# Mutating a nanobody against a LysR family regulator

The target is a LysR family transcriptional regulator from Pseudomonadota.

Target sequence: MDINLNDIAMYVEVVRRKSFTRASKALGIPLSTLSRRITELERAIGTRLLNRTTRRLDLTSGGSFYYQRCRRLVEKLNVAHEGIAEVREKSR

Starting nanobody: QVQLQESGGGLVQAGGSLRLSCVASGRISSNSFSVWFRQAPGKERKFVAAIGPRETEEAESVKGRFTISRDNAKNTVHLQMNSLKPEDTAVYYCHSDFSGGYRTYWGKGTQVTVSS

The two are predicted to dock like this:
């Protein structure tokens, strides 16, 4: 199993912003590249995460499960990072 | 036509319990994903809990109080809700891919009202 962690972060961003376009802009990644990387993630994990429609971002049930799990892990990493940054700031 | 039907909602006092059920018209695969969402009036639909093939996931606001489970023999997913609070008041929706395919289905919702 060869999972690209950056693809997971891209997925989380797409879901958080509820938009491929907004995530593409926020990440600085071309829309077509973002879409392709998410498709590769789906293939690698064996589960479809998104129903790609023209109206709204629509998650599959597996997509909702995967997002909630991955979002929690990303948040824990962010908290750990911020904790180190706060220590350095206060020690100055 | 595949349909989901939620049941088990109602009025309950704070601190009480309810057990929601989501029944599928077709068989639920052990490889399926099922998710409970809730929506309070005027609010966006929020994630509550999910069950996949091997693991479950609960929102932080309900962790320790709500438990999601699946009974494949009865084509049913359950949400056991304990220690209910007024902030749990919402319409609860079931969302599932049943057969483990990519097509997913929504139920019509069941109202849960928690009085103080």
């Amino acid at each position: 199993m060869d999972i690209n962690l950056n693809d997971i972060a891209m997925y989380v961003e797409v879901v958080r912003r509820k938009s491929f376009t907004r995530a593409s802009k926020a990440l600085g990644i071309p829309l077509s590249t973002l879409s392709r990387r998410i498709t590769e993630l789906e293939r690698a994990i064996g589960t479809r995460l998104l129903n790609r429609t023209t109206r709204r971002l629509d998650l599959t049930s597996g997509g909702s499960f995967y997002y909630q799990r991955c979002r929690r892990l990303v948040e824990k990493l962010n908290v750990a990072h911020e904790g180190i940054a706060e220590v350095r700031e206060k020690s100055r | 036509q595949v349909q989901l039907q939620e049941s088990g909602g109602g009025l309950v006092q704070a601190g009480g319990s309810l057990r929601l059920s989501c029944v599928a018209s077709g068989r639920i695969s052990s490889n399926s994903f099922s998710v409970w969402f809730r929506q309070a009036p005027g609010k966006e639909r929020k994630f509550v809990a999910a069950i996949g093939p091997r693991e479950t996931e609960e929102a932080e606001s309900v962790k320790g109080r709500f438990t999601i489970s699946r009974d494949n023999a009865k084509n049913t997913v359950h949400l056991q809700m304990n220690s209910l609070k007024p902030e749990d008041t919402a319409v609860y929706y079931c969302h599932s891919d049943f057969s483990g395919g990519y097509r997913t289905y929504w139920g019509k919702g069941t109202q849960v009202t928690v009085s103080s």

Numbering is sequential along each chain, not by an antibody scheme. All structures and outcomes here are computed, not measured.

The nanobody starts against a target helix and neighboring loop. CDR1's Phe33 covers target Thr47, Ser61, Gly62 and Phe65, while CDR3 meets target Arg48, Thr60 and Ser61. Nanobody Glu44 pairs with target Lys18, and Glu55, Glu57 and Glu60 with target Arg69 or Arg72. Each variant is compared with its parent, the best design so far.

## p.Phe33Leu and p.Glu57Tyr

Problem: What do leucine in CDR1 and tyrosine in CDR2 do together?

Solution: The calculation strongly disfavors them and finds no reliable pose. Phe33's ring and Glu57's charge, which pairs with target Arg69 and Arg72, both disappear, so either loss could be responsible.

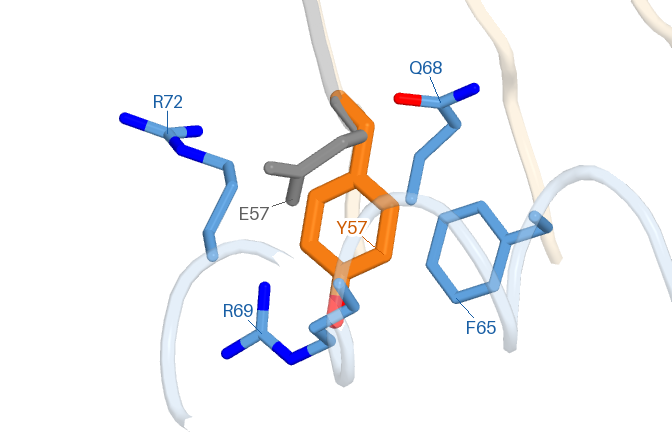
p.Glu57Tyr overlaid on the parent's pose near target Phe65, Gln68, Arg69 and Arg72, with the old side chain gray, the new orange and the target blue. The close-ups each come from a single predicted structure, whose polar contacts are dashed; the text follows the consensus of the predictions, so the two can differ.

## p.Val35Thr and p.Asp97Tyr

Problem: How does this CDR1 and CDR3 pair fare?

Solution: It is predicted to be highly deleterious, and its placement is uncertain. In the parent, Val35 rests against target Ser61 and Ser64, and Asp97's backbone hydrogen-bonds to Ser61. Added polarity or bulk may disturb this patch.

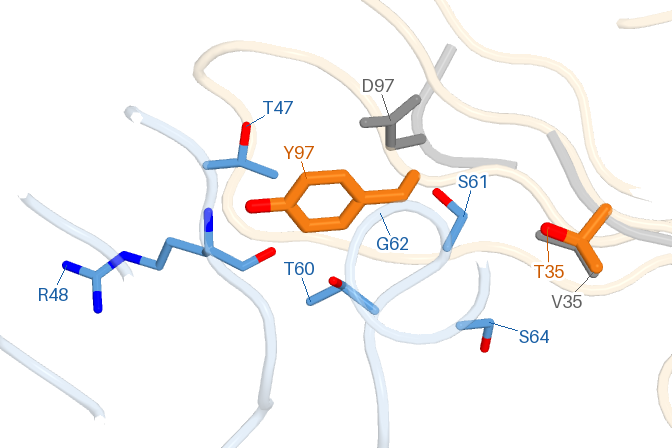
p.Val35Thr and p.Asp97Tyr overlaid on the parent's pose near target Thr60, Ser61 and Ser64.

## p.Glu55Gly

Problem: What happens when this CDR2 side chain is removed?

Solution: The predicted effect is positive, and Gly55 is kept. A salt bridge to target Arg69 gives way to glancing contact with Phe65 and Arg69. The contacts do not explain the gain, though glycine may relax the loop.

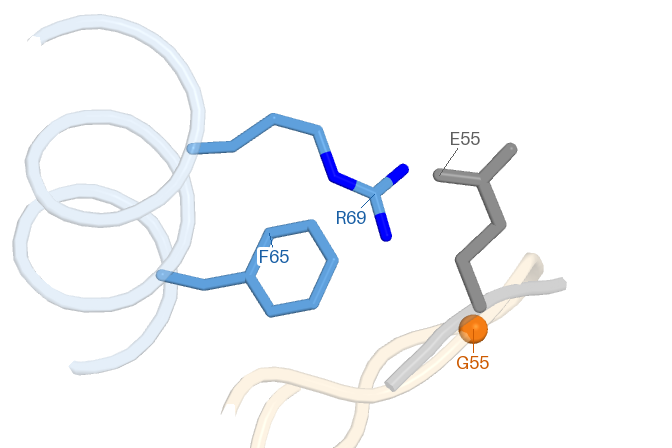
p.Glu55Gly beside target Phe65 and Arg69.

## p.Ser96Gly and p.Asp97Tyr

Problem: How do these adjacent CDR3 mutations fare?

Solution: The predicted effect is strongly negative, with no dependable pose. The parent's Ser96 only grazes target Ser61. Tyr97, common to two disfavored variants, is suspect but not isolated.

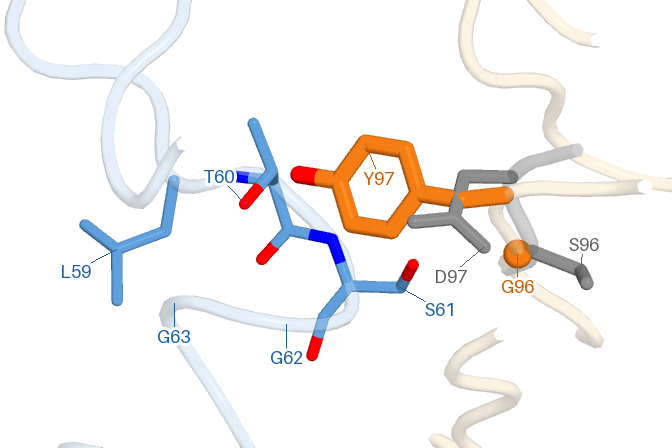
p.Ser96Gly and p.Asp97Tyr overlaid on the parent's pose near target Thr60, Ser61 and Gly62.

## p.Phe33Ile and p.Glu58Tyr

Problem: What follows from isoleucine in CDR1 with tyrosine in CDR2?

Solution: The pair is heavily disfavored by the calculation. Ile33 loses target Thr47 but keeps the other contacts, and Tyr58 retains the backbone hydrogen bond to target Arg72. A branched side chain may replace the flat ring poorly, although two mutations confound the result.

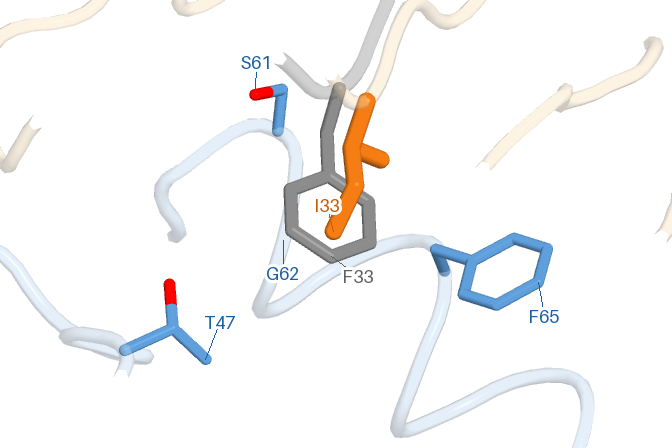
p.Phe33Ile beside target Thr47, Ser61, Gly62 and Phe65.

## p.Thr104Ser

Problem: Does one methyl group in CDR3 matter?

Solution: Removing it is predicted to be beneficial, so Ser104 joins the parent. Threonine leans on target Thr60, whereas serine hydrogen-bonds to target Ser61's side chain and backbone. The smaller residue may position its hydroxyl more freely.

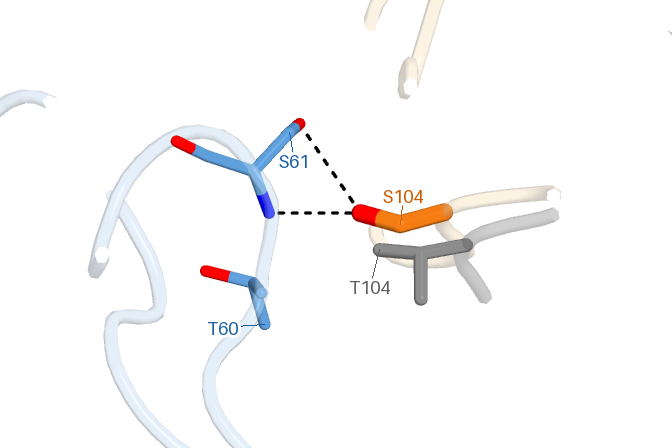
p.Thr104Ser beside target Thr60 and Ser61.

## p.Asp97Phe

Problem: What does a ring at this CDR3 position do alone?

Solution: It is predicted to be severely deleterious, leaving no credible pose. The parent's Asp97 bonds to target Ser61 through backbone and side chain. Phenylalanine cannot supply the latter bond, and crowding could explain both this result and those with tyrosine.

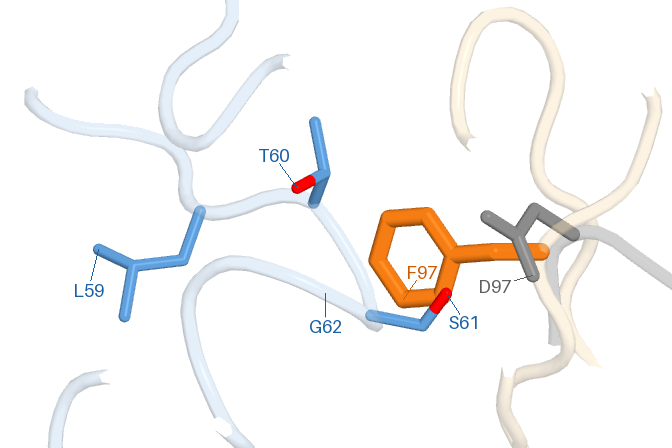
p.Asp97Phe overlaid on the parent's pose near target Thr60, Ser61 and Gly62.

## p.Glu57Phe

Problem: How does exchanging this CDR2 acid for a ring fare?

Solution: The calculation strongly disfavors it. Phe57 still lies against target Phe65, Gln68 and Arg69, but the Arg69 salt bridge goes, as does Asp97's side-chain bond to target Ser61. Ser104 gains contact with target Thr60 and Lys63 leaves like-charged target Arg72, without compensating. Position 57 apparently needs its charge.

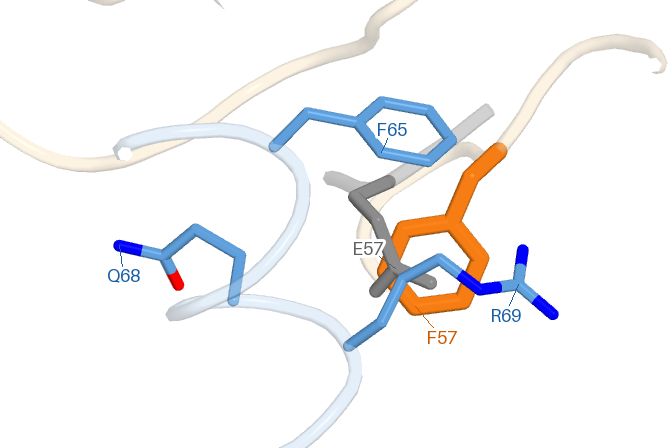
p.Glu57Phe beside target Phe65, Gln68 and Arg69.

## p.Phe33Tyr

Problem: What does a hydroxyl on this CDR1 ring do?

Solution: The predicted effect is negative. Tyr33 preserves contact with target Ser61, Gly62 and Phe65 but loses Thr47, which may be costly in this parent.

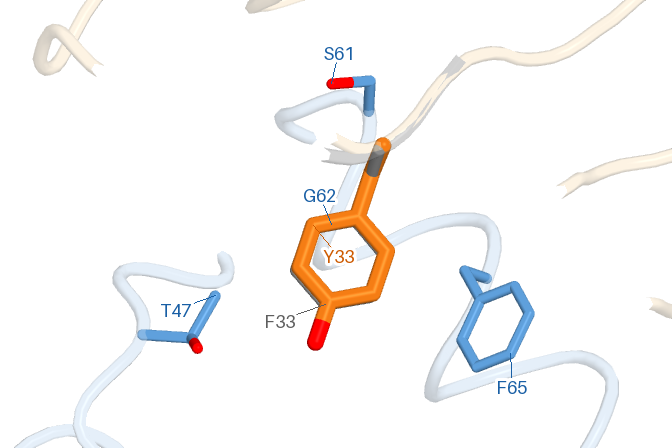
p.Phe33Tyr beside target Thr47, Ser61, Gly62 and Phe65.

## p.Arg54Ser and p.Tyr102Arg

Problem: What if CDR2 loses an arginine and CDR3 gains one?

Solution: The calculation favors the pair, and both are carried forward. Ser54 bonds to target Arg69 through its side chain, replacing a backbone bond, and Arg102 lies against target Arg48 as tyrosine does. Thr56 gains a hydrogen bond to target Arg69. His95 gains bonds to target Ser61, while Phe33, Asp97 and Ser104 each lose one there. This variant cannot apportion the credit.

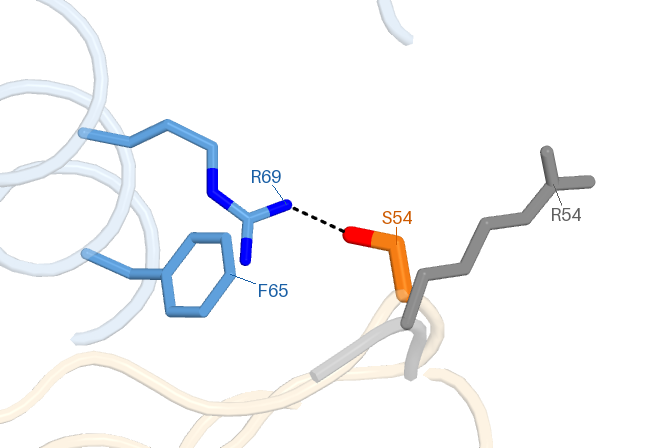
p.Arg54Ser beside target Phe65 and Arg69.

## p.Glu58Tyr

Problem: How does this CDR2 tyrosine fare alone?

Solution: It is predicted to be neutral, so the parent stays. The backbone bond to target Arg72 lapses, apparently without cost, and Arg102's charge nears target Arg48. This hints that Ile33 drove the earlier paired result, albeit in another parent.

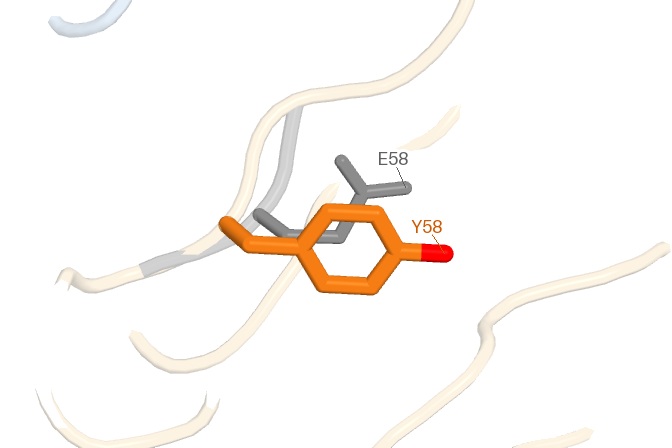
p.Glu58Tyr, with no target residue close enough to draw.

## p.Glu58Tyr and p.Ser99Asp

Problem: What if a CDR3 acid accompanies that tyrosine?

Solution: The predicted effect is negligible. The bond to target Arg72 again disappears, and neither serine nor aspartate at 99 touches the target consistently.

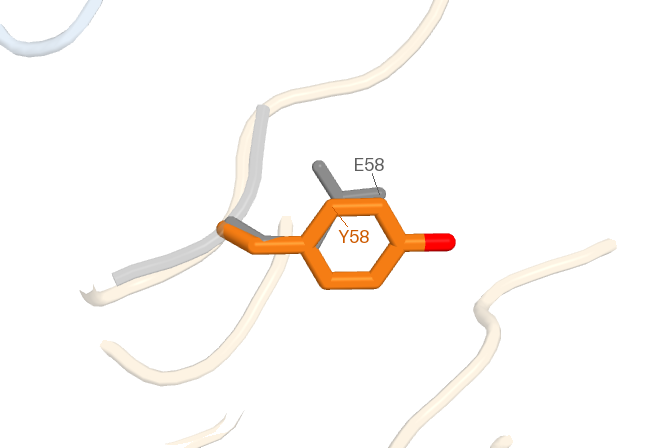
p.Glu58Tyr, with no target residue within drawing range.

## p.Ser54Arg

Problem: What does restoring this CDR2 arginine do?

Solution: The calculation is indifferent. Position 54 loses its bond to target Arg69, and Arg102's charge approaches target Arg48. Since Ser54 seems dispensable, p.Tyr102Arg probably supplied the earlier gain, though its contacts do not show why.

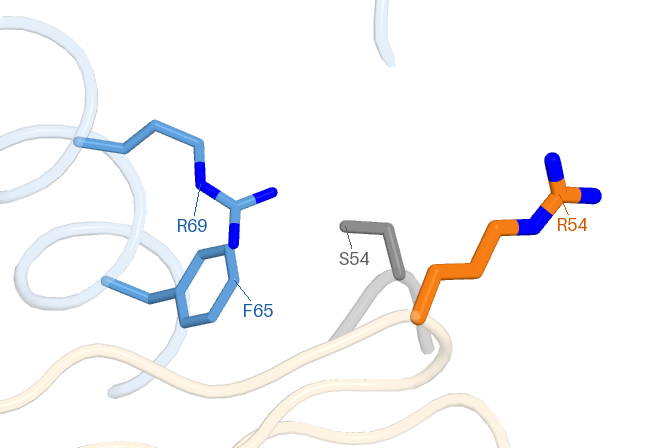
p.Ser54Arg beside target Phe65 and Arg69.

## p.Ser54Arg and p.Ser99Asp

Problem: How does that reversion fare with the CDR3 acid?

Solution: The pair is predicted to be neutral. Arg54 merely brushes target Arg69 and Asp99 has no lasting partner, suggesting that both positions are peripheral.

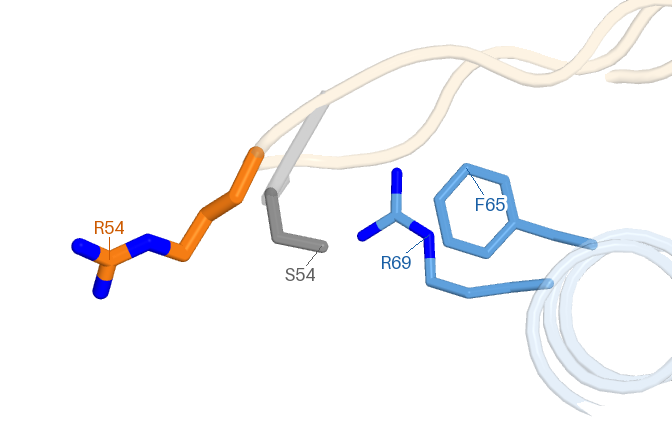
p.Ser54Arg near target Phe65 and Arg69.

## p.Phe33Tyr

Problem: What does this CDR1 tyrosine do in the current parent?

Solution: Here the predicted effect is neutral. Contact with target Thr47 is again lost, so that loss cannot alone explain the earlier penalty. The surrounding interface seems to matter.

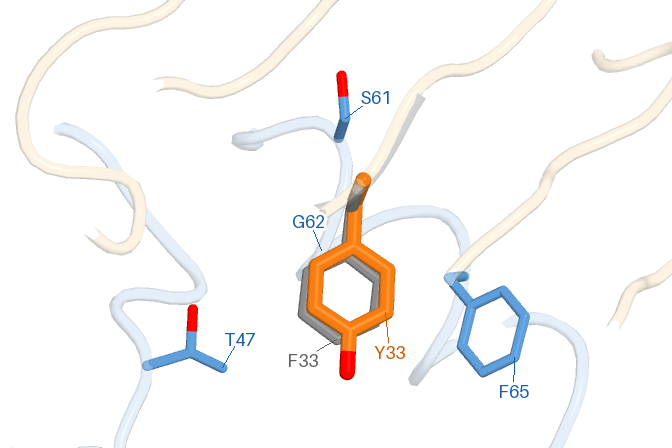
p.Phe33Tyr near target Thr47, Ser61, Gly62 and Phe65.

## p.Ser99Asp

Problem: What does the CDR3 acid do by itself?

Solution: It is neither favored nor disfavored by the calculation. Like serine, Asp99 finds no stable target partner. Arg102's charge draws near target Arg48 without evident penalty.

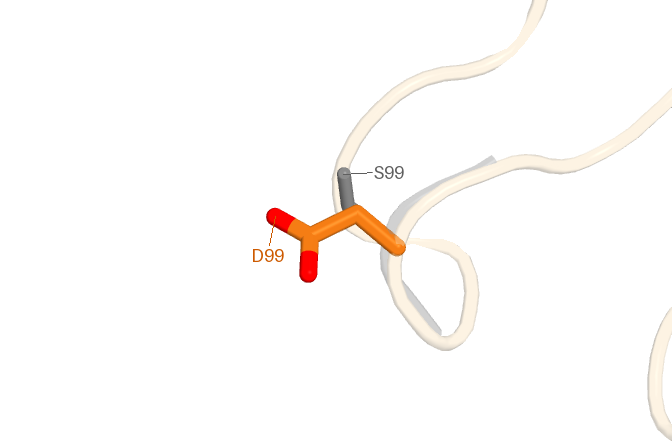
p.Ser99Asp, with no target residue near enough to show.

## p.Ser96Leu and p.Arg102Pro

Problem: How do leucine and proline in CDR3 fare?

Solution: They are predicted to be deleterious. Leu96 keeps the backbone bond to target Ser61. Pro102 trades packing against target Arg48 for a backbone bond, and Gly100 loses its bonds to target Thr47 and Arg48. Rigid proline may reshape the loop, but leucine could contribute.

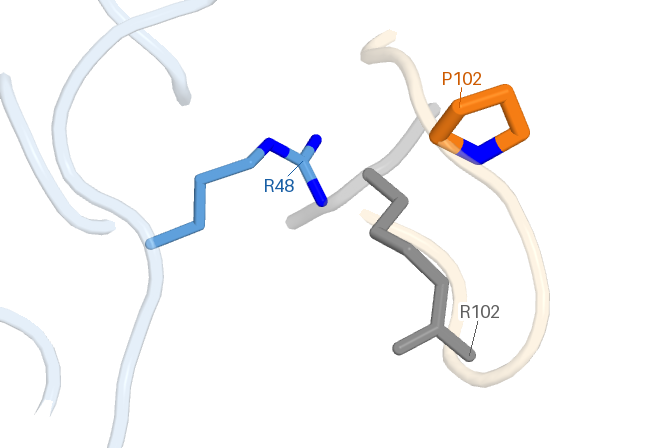
p.Arg102Pro beside target Arg48.

## What the target wants

The best design carries p.Arg54Ser, p.Glu55Gly, p.Tyr102Arg and p.Thr104Ser. The calculation strongly favors it over the start and places it confidently.

Final nanobody: QVQLQESGGGLVQAGGSLRLSCVASGRISSNSFSVWFRQAPGKERKFVAAIGPSGTEEAESVKGRFTISRDNAKNTVHLQMNSLKPEDTAVYYCHSDFSGGRRSYWGKGTQVTVSS

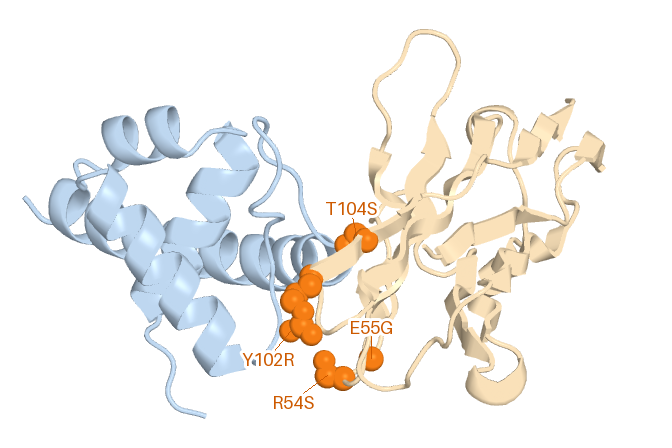
The final complex, with the target pale blue, the nanobody pale orange and the mutated side chains as orange spheres.

The predictions favor an aromatic ring at nanobody position 33, preferably phenylalanine, over target Gly62 and Phe65. They favor an acid at 57, where glutamate pairs with target Arg69 and Arg72, and a small polar residue at 97, where aspartate joins His95 and Ser96 in hydrogen bonding to target Ser61.

Around this core, they prefer glycine at 55, serine at 104 (although its new bonds do not persist) and probably arginine at 102, with Gly100's backbone reaching target Thr47 and Arg48. Positions 54, 58 and 99 tolerate the substitutions tried in the final design.

The predictions argue against rings at 57 or 97 and, less certainly because these mutations came in pairs, against aliphatic residues at 33 and proline at 102.